Student: The target is palmitoyl-protein hydrolase: MLPVVIFLHGLGDTGHSWADALSSIRLPYVKYICPHAPRIPVTLNMKMVMPSWFDLMGLSPDAPEDENGIKKAAENIKAVIDHEVKNGIPANRIILAGFSQGGALSLYTALTCSHQLAGIVALSCWLPLHRTFPQAASNGVNKDIAILQCHGEMDPMIPVRFGALTAEKLKGVVNPSRIQFRTYPRMMHNSCPQEMMAVKDFIEKVLPRI

The starting antibody Fv is: VH: QVQLQQSGAELVRPGTSVKISCKASGYLFALHIMGWVKQRPGHGLEWIGDILPYRSVTNYNEKFKGKATLTADTSSSTAYMQLSSLTSEDSAVYFCATAKLPNMYWGQGTTLTVSS VL: DIQMTQSSSSFSVSLGDRTTITCKASEDIDDHIAWFQQKPGNAPRLLISGASTLKTGVPSRFSGSGSGKDYTLSITSLQTEDVATYYCQQLYGPTKTFGGGTKLEIK

Predicted structure:
């Protein structure tokens, strides 16, 4: 059975939108799964209904978070992981990855789930419900998991400082030697070739061909 | 304060294209949906489409697919609407509008006149 | 695409009267509706969001109600400055369609 990368897209997007970026770094021995977020009301856009994993009231550190929505979305992603495991893929051959809101959900899900995953790829995102850690991860099994965080230094939506604060918080949740935090000087809230190469290298290292 | 400043009035010939701009200030442009609305003289409001700028995720009214193309430049906080293959039916005032909690903010409107 | 139908294109009403404007969606939009006022030569003004949430600065004589497919905008004690065209817009689907508009005129 092929190892798996599950990639979670950002607000308003679909599972198809990252296809070009992922195809540029595709490994032929890896299966890629890009789920679609449900359509829900998003408060910061006047409750317009759009693809979103959980509600967003704002992106500032002071903004309230949709705790129930984040937990529900995490359970839905755990069900995707459970499905792959039941189909014969070892949990330690699964990477959970995402961009922006999807990256946030990837971090939360991996740190709170009962499956020992291969790694986390967290792109241009934050640790949701950060004040509940390390306690939220106390029943988790991913305290030694490899994490690649990437962030644009010119990101106007999620300042790189929030990525840095997330990296610091994660040092108290997982083995700090397993965390990579990379920044890209001219990148905004998007991707760049150097970031995608770092993601490819991480996937190769964490999911070696066997 | 949230402001949306649209480009000025356009007088153009049939069969040509035009690009209307909407420059945003006072909020996180990339995060909020920017919509475009048509209003012909004596007619109601028609939703053309919208864009979520940070990923350029667009939604179009079926009537305007092929007619309107929405883009955004997050570095300049400017949204654009291009209208192609212009006819007299495209003569209207065009508004940009953004949903920014707790309200919705509108540009001043751009008058387009398509005349032989 | 979700269609929004406003039942009348125009009303003539007396000052001080209560007036209602209705809007019907082609499918359940779960209160994801906004109401706008527009006067000639101006951009629309948001009055109500979420079917019933009155926006700051909008007079309390305006209110919204309804659910499912059927929504109303009410104006109590009509004033001269309320002479305008009123639109509903659904914010539920990816295509955020407007109703056809209802013009209020004074008798």

Tutor: The structures and binding effects are all predictions rather than measurements, and they may be mistaken.

Student: Numbering sequentially along each chain, heavy-chain (HC) R55 in CDR-H2 forms a salt bridge with target D13 and lies against W18. In what direction, if any, would R55P move binding?

Tutor: Sharply downward, as predicted. Proline touches D13 without the salt bridge. Nearby HC Y54 picks up target N190 but loses its hydrogen bond and packing with L11. Proline probably both removes a useful charge and distorts the loop.

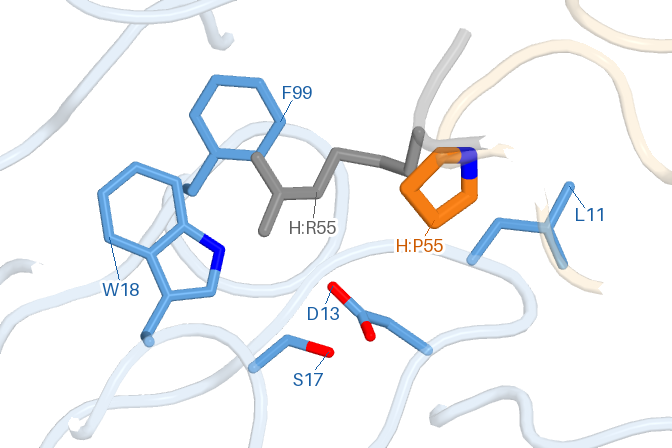
HC R55P, old side chain in gray and new in orange, with target L11, D13, S17, W18 and F99 in blue. Throughout, dashed lines are the polar contacts of just the one model drawn; the text follows the consensus of the predictions, so the two can differ.

Student: Light-chain (LC) L91 in CDR-L3 rests on target M48 and shares a backbone hydrogen bond with V49. L91Y: keep or toss?

Tutor: Toss; predicted binding worsens. Tyrosine trades those contacts for target K47, and LC H32 loses its hold on K47 and V49. Contacts gained elsewhere don't compensate. The ring may be too bulky for leucine's place.

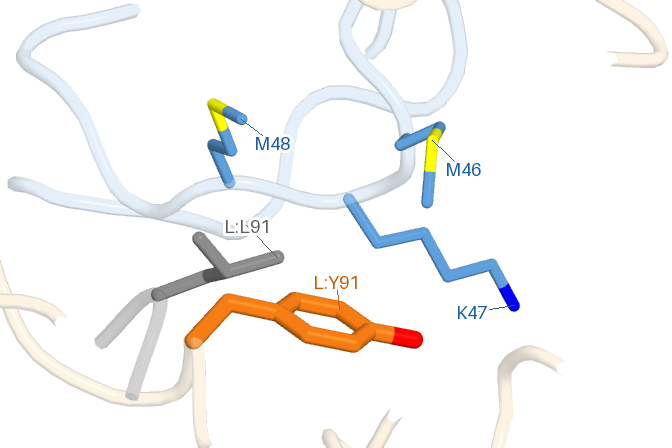
LC L91Y with target M46, K47 and M48.

Student: LC G93, in the same loop, only grazes target R39. Would G93R be a gain or a loss?

Tutor: A large predicted loss. Arginine also just grazes R39, and LC P94 gains contact with it, so the contacts don't explain the drop. Perhaps the loop needs glycine's flexibility.

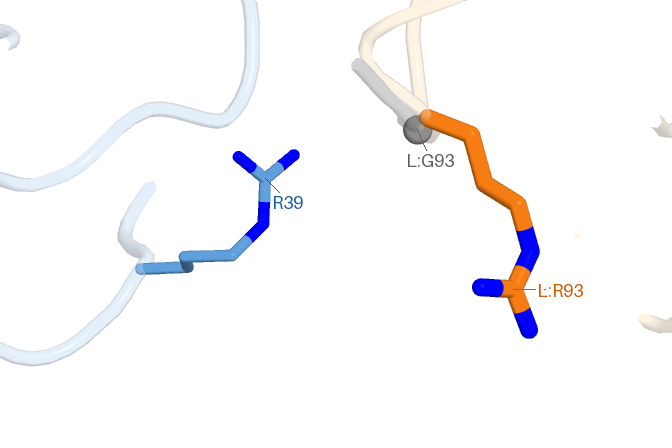
LC G93R with target R39.

Student: HC L52 in CDR-H2 sits against target L11. Characterise the effect of L52D.

Tutor: Strongly unfavourable: modelled binding suffers, and no reliable binding arrangement emerges. A carboxylate is costly to strip of water, and a leucine partner probably offers it nothing in return.

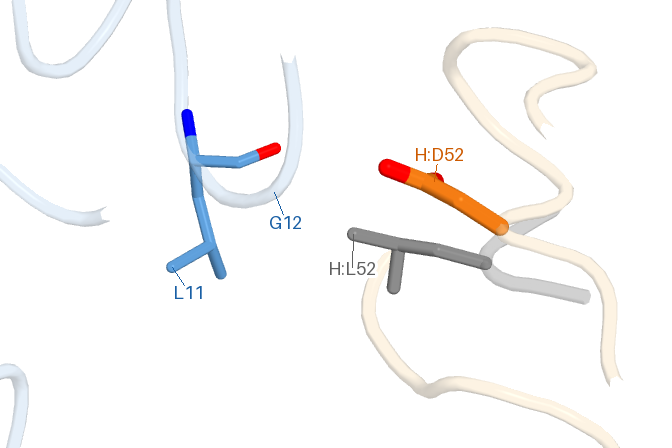
HC L52D, overlaid on the baseline's pose, with target L11 and G12.

Student: Back to LC L91, with its contacts to target M48 and V49. Is L91E affinity-enhancing, affinity-reducing or neutral?

Tutor: Predicted to be strongly affinity-reducing, with the antibody's placement left uncertain. Since tyrosine also falls short, the site beside M48 seems to want a nonpolar side chain of about leucine's size.

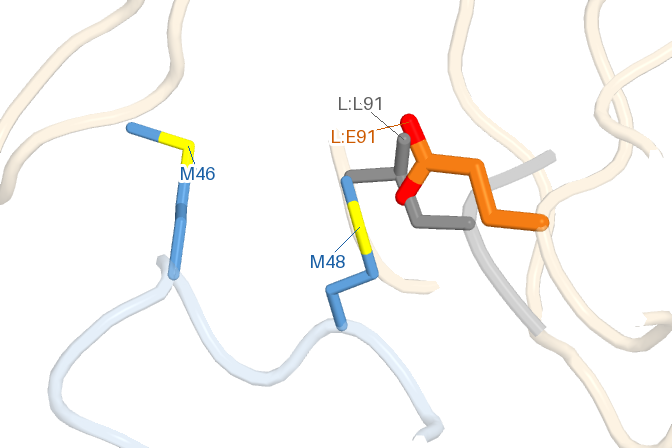
LC L91E with target M46 and M48.

Student: LC G93 again, at the edge of target R39. Does G93D compromise binding relative to the baseline?

Tutor: Yes, severely, in the prediction. Aspartate might be expected to pair with R39, but it makes no lasting target contact. With both charges faring badly, the likelier problem is losing glycine, which allows backbone angles that other residues resist.

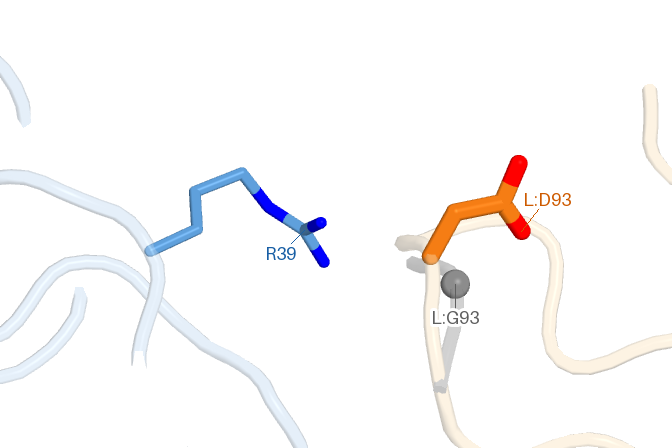
LC G93D with target R39.

Student: HC I33 in CDR-H1 nestles among target N45, M48 and M50, with a backbone hydrogen bond to N45. Which way, if any, would I33R move binding?

Tutor: Steeply downward, by prediction, and no trustworthy pose remains. Arginine presumably forces a long, charged side chain into a methionine-lined space suited to a compact hydrophobic one.

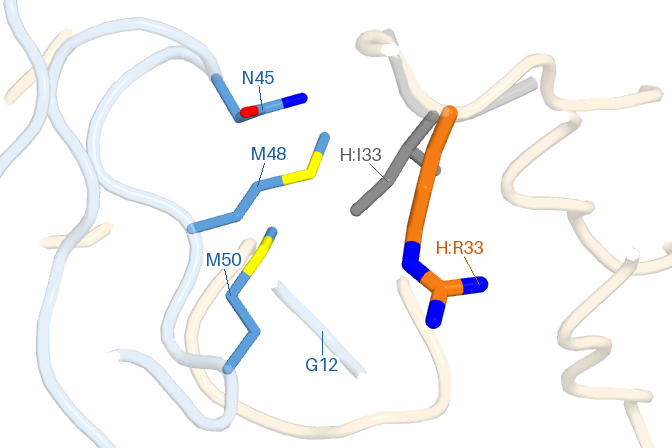
HC I33R with target G12, N45, M48 and M50.

Student: LC Y92 in CDR-L3 leans on target V49 and makes a backbone hydrogen bond to R39. Keep or toss Y92Q?

Tutor: Either; predicted binding hardly changes, so the baseline stays. Glutamine preserves both interactions. LC H32 loses its hydrogen bond to target K47, while HC L52 gains contact with G12. The ring seems dispensable, plausibly because a backbone bond doesn't require it.

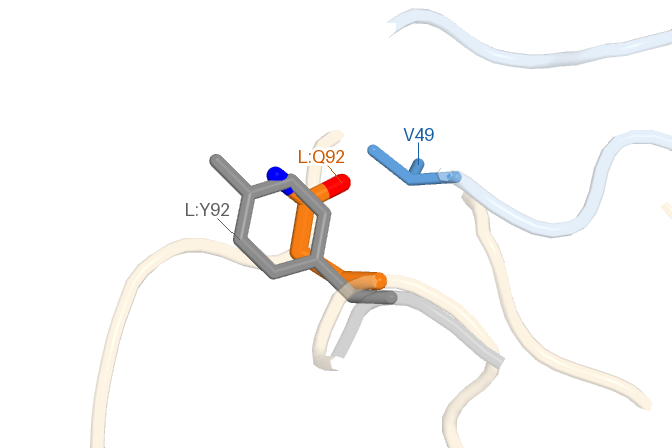
LC Y92Q with target V49.

Student: HC V57 in CDR-H2 lies over target G12 and D13. Is V57I a gain or a loss?

Tutor: A predicted gain, and it joins the baseline. Isoleucine touches the same residues, so no new partner explains it. Its extra carbon may fill the space over G12 more snugly while keeping valine's branched shape.

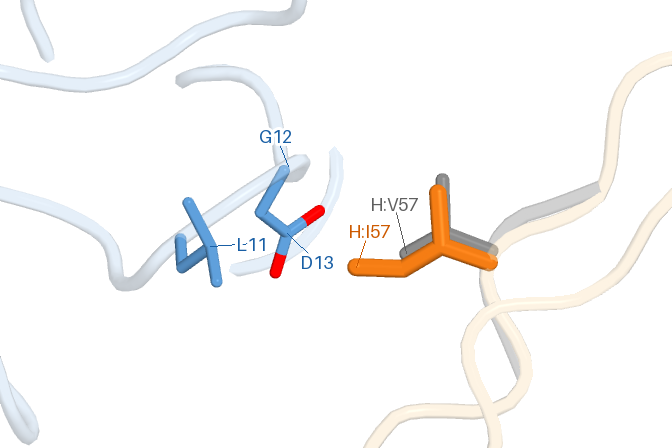
HC V57I with target L11, G12 and D13.

Student: In this baseline, HC R55 pairs with target D13 and contacts W18 and F99. How would you characterise R55D?

Tutor: Very unfavourable: computed binding suffers, and the complex has no dependable pose. Aspartate would face D13 with a like charge. Both it and proline give up the salt bridge and arginine's long reach toward the aromatic rings, which probably explains their shared decline.

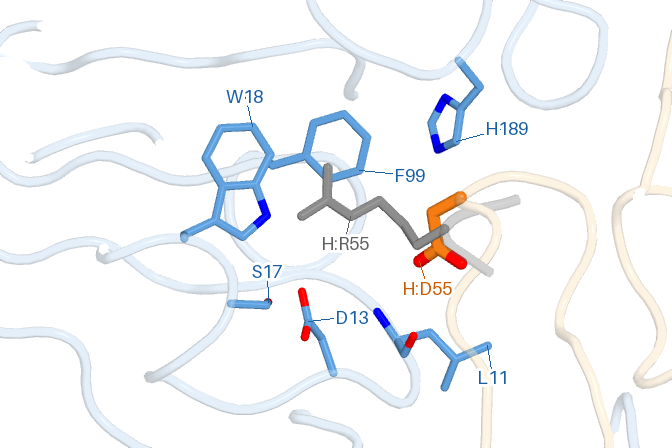
HC R55D with target L11, D13, S17, W18, F99 and H189.

Student: LC Y92 still contacts target V49 and bonds to R39 through its backbone. How would you classify Y92F for affinity?

Tutor: Predicted to be about neutral, so tyrosine stays. Phenylalanine keeps both interactions. Taken with glutamine, this suggests that neither the hydroxyl nor the ring is essential.

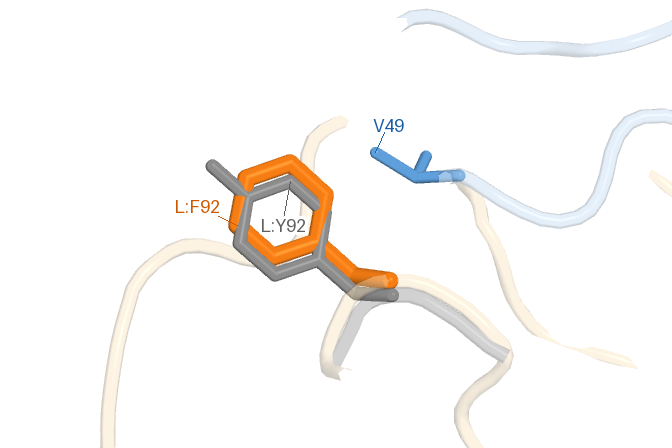
LC Y92F with target V49.

Student: HC Y54 in CDR-H2 hydrogen-bonds to the backbone of target L11 and packs among L11, F99, M157 and H189. Does Y54R compromise binding?

Tutor: Yes, heavily in the model, which cannot place the antibody with confidence. Tyrosine offers a flat ring for this largely nonpolar pocket and a hydroxyl for hydrogen bonding. Arginine can donate hydrogen bonds too, but its shape and charge probably fit poorly.

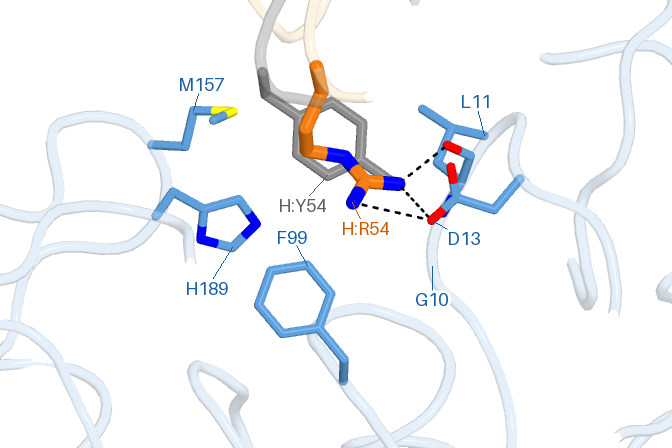
HC Y54R with target G10, L11, D13, F99, M157 and H189.

Student: HC P102 in CDR-H3 only brushes target M46. In what direction, if any, would P102D move binding?

Tutor: Upward, as predicted, and the change is carried forward. Aspartate itself still only brushes M46. However, HC L101 now forms backbone-to-backbone hydrogen bonds with target L44 and M46, and HC M104 meets M46 while HC A99 leaves it. Removing proline's constraint probably lets the loop realign; whether aspartate's charge matters is untested.

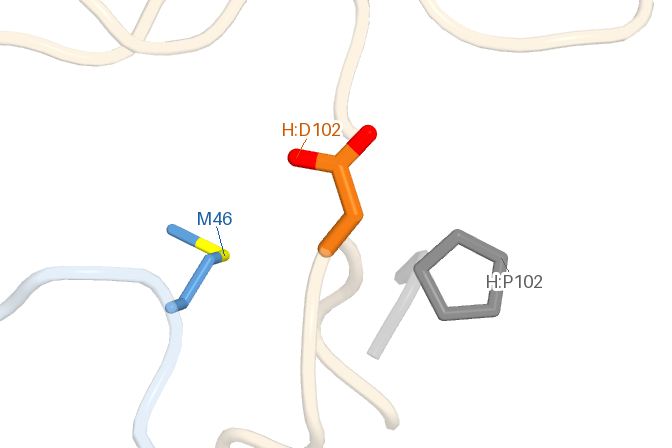
HC P102D with target M46.

Student: HC L31 in CDR-H1 contacts target L44, L59 and M157, with a backbone hydrogen bond to N45. L31F: keep or toss?

Tutor: Either; predicted binding is much the same, and the baseline retains leucine. Phenylalanine keeps those interactions and reaches target H189, but HC Y54 loses contact with M157. The gain and loss may cancel.

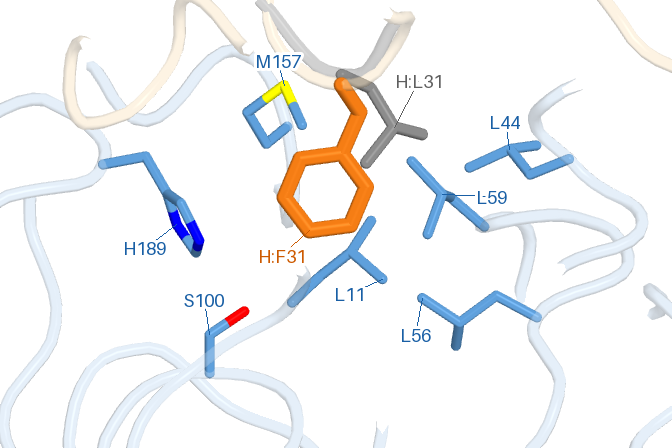
HC L31F with target L11, L44, L56, L59, S100, M157 and H189.

Student: Which design comes out best?

Tutor: The one carrying HC V57I/P102D, with a confidently modelled interface and far better predicted binding than the start: VH: QVQLQQSGAELVRPGTSVKISCKASGYLFALHIMGWVKQRPGHGLEWIGDILPYRSITNYNEKFKGKATLTADTSSSTAYMQLSSLTSEDSAVYFCATAKLDNMYWGQGTTLTVSS VL: DIQMTQSSSSFSVSLGDRTTITCKASEDIDDHIAWFQQKPGNAPRLLISGASTLKTGVPSRFSGSGSGKDYTLSITSLQTEDVATYYCQQLYGPTKTFGGGTKLEIK

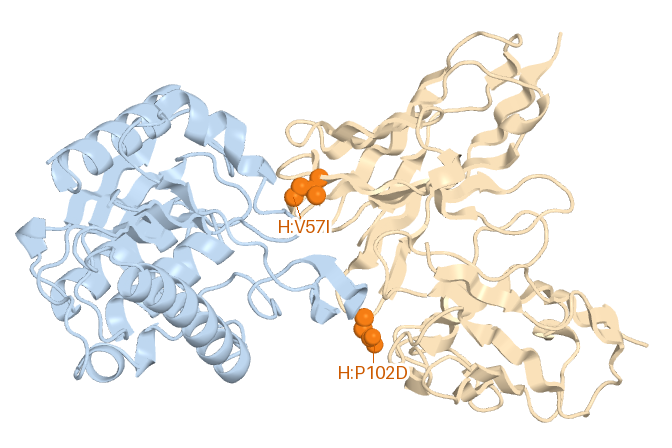
The final complex, target in pale blue and binder in pale orange, with side chains that differ from the start as orange spheres.

Student: What does this target want from a binder?

Tutor: The predictions favor nonpolar side chains and backbone hydrogen bonds along the target's stretch from L44 to M50. That means isoleucine at HC 33, leucine at LC 91, and leucine or phenylalanine at HC 31. Aspartate in place of proline at HC 102 appears to let HC L101 pair with that same stretch.

Around target L11, G12 and D13, they favor leucine at HC 52, tyrosine at HC 54 reaching toward M157 and H189, arginine at HC 55 for the salt bridge, and isoleucine over valine at HC 57. LC 92 accepts tyrosine, phenylalanine or glutamine, whereas LC 93 is best left as glycine despite its faint contact.

They argue against charges at HC 33, HC 52, HC 54, LC 91 and LC 93, a bulky ring at LC 91, and proline or an acid at HC 55.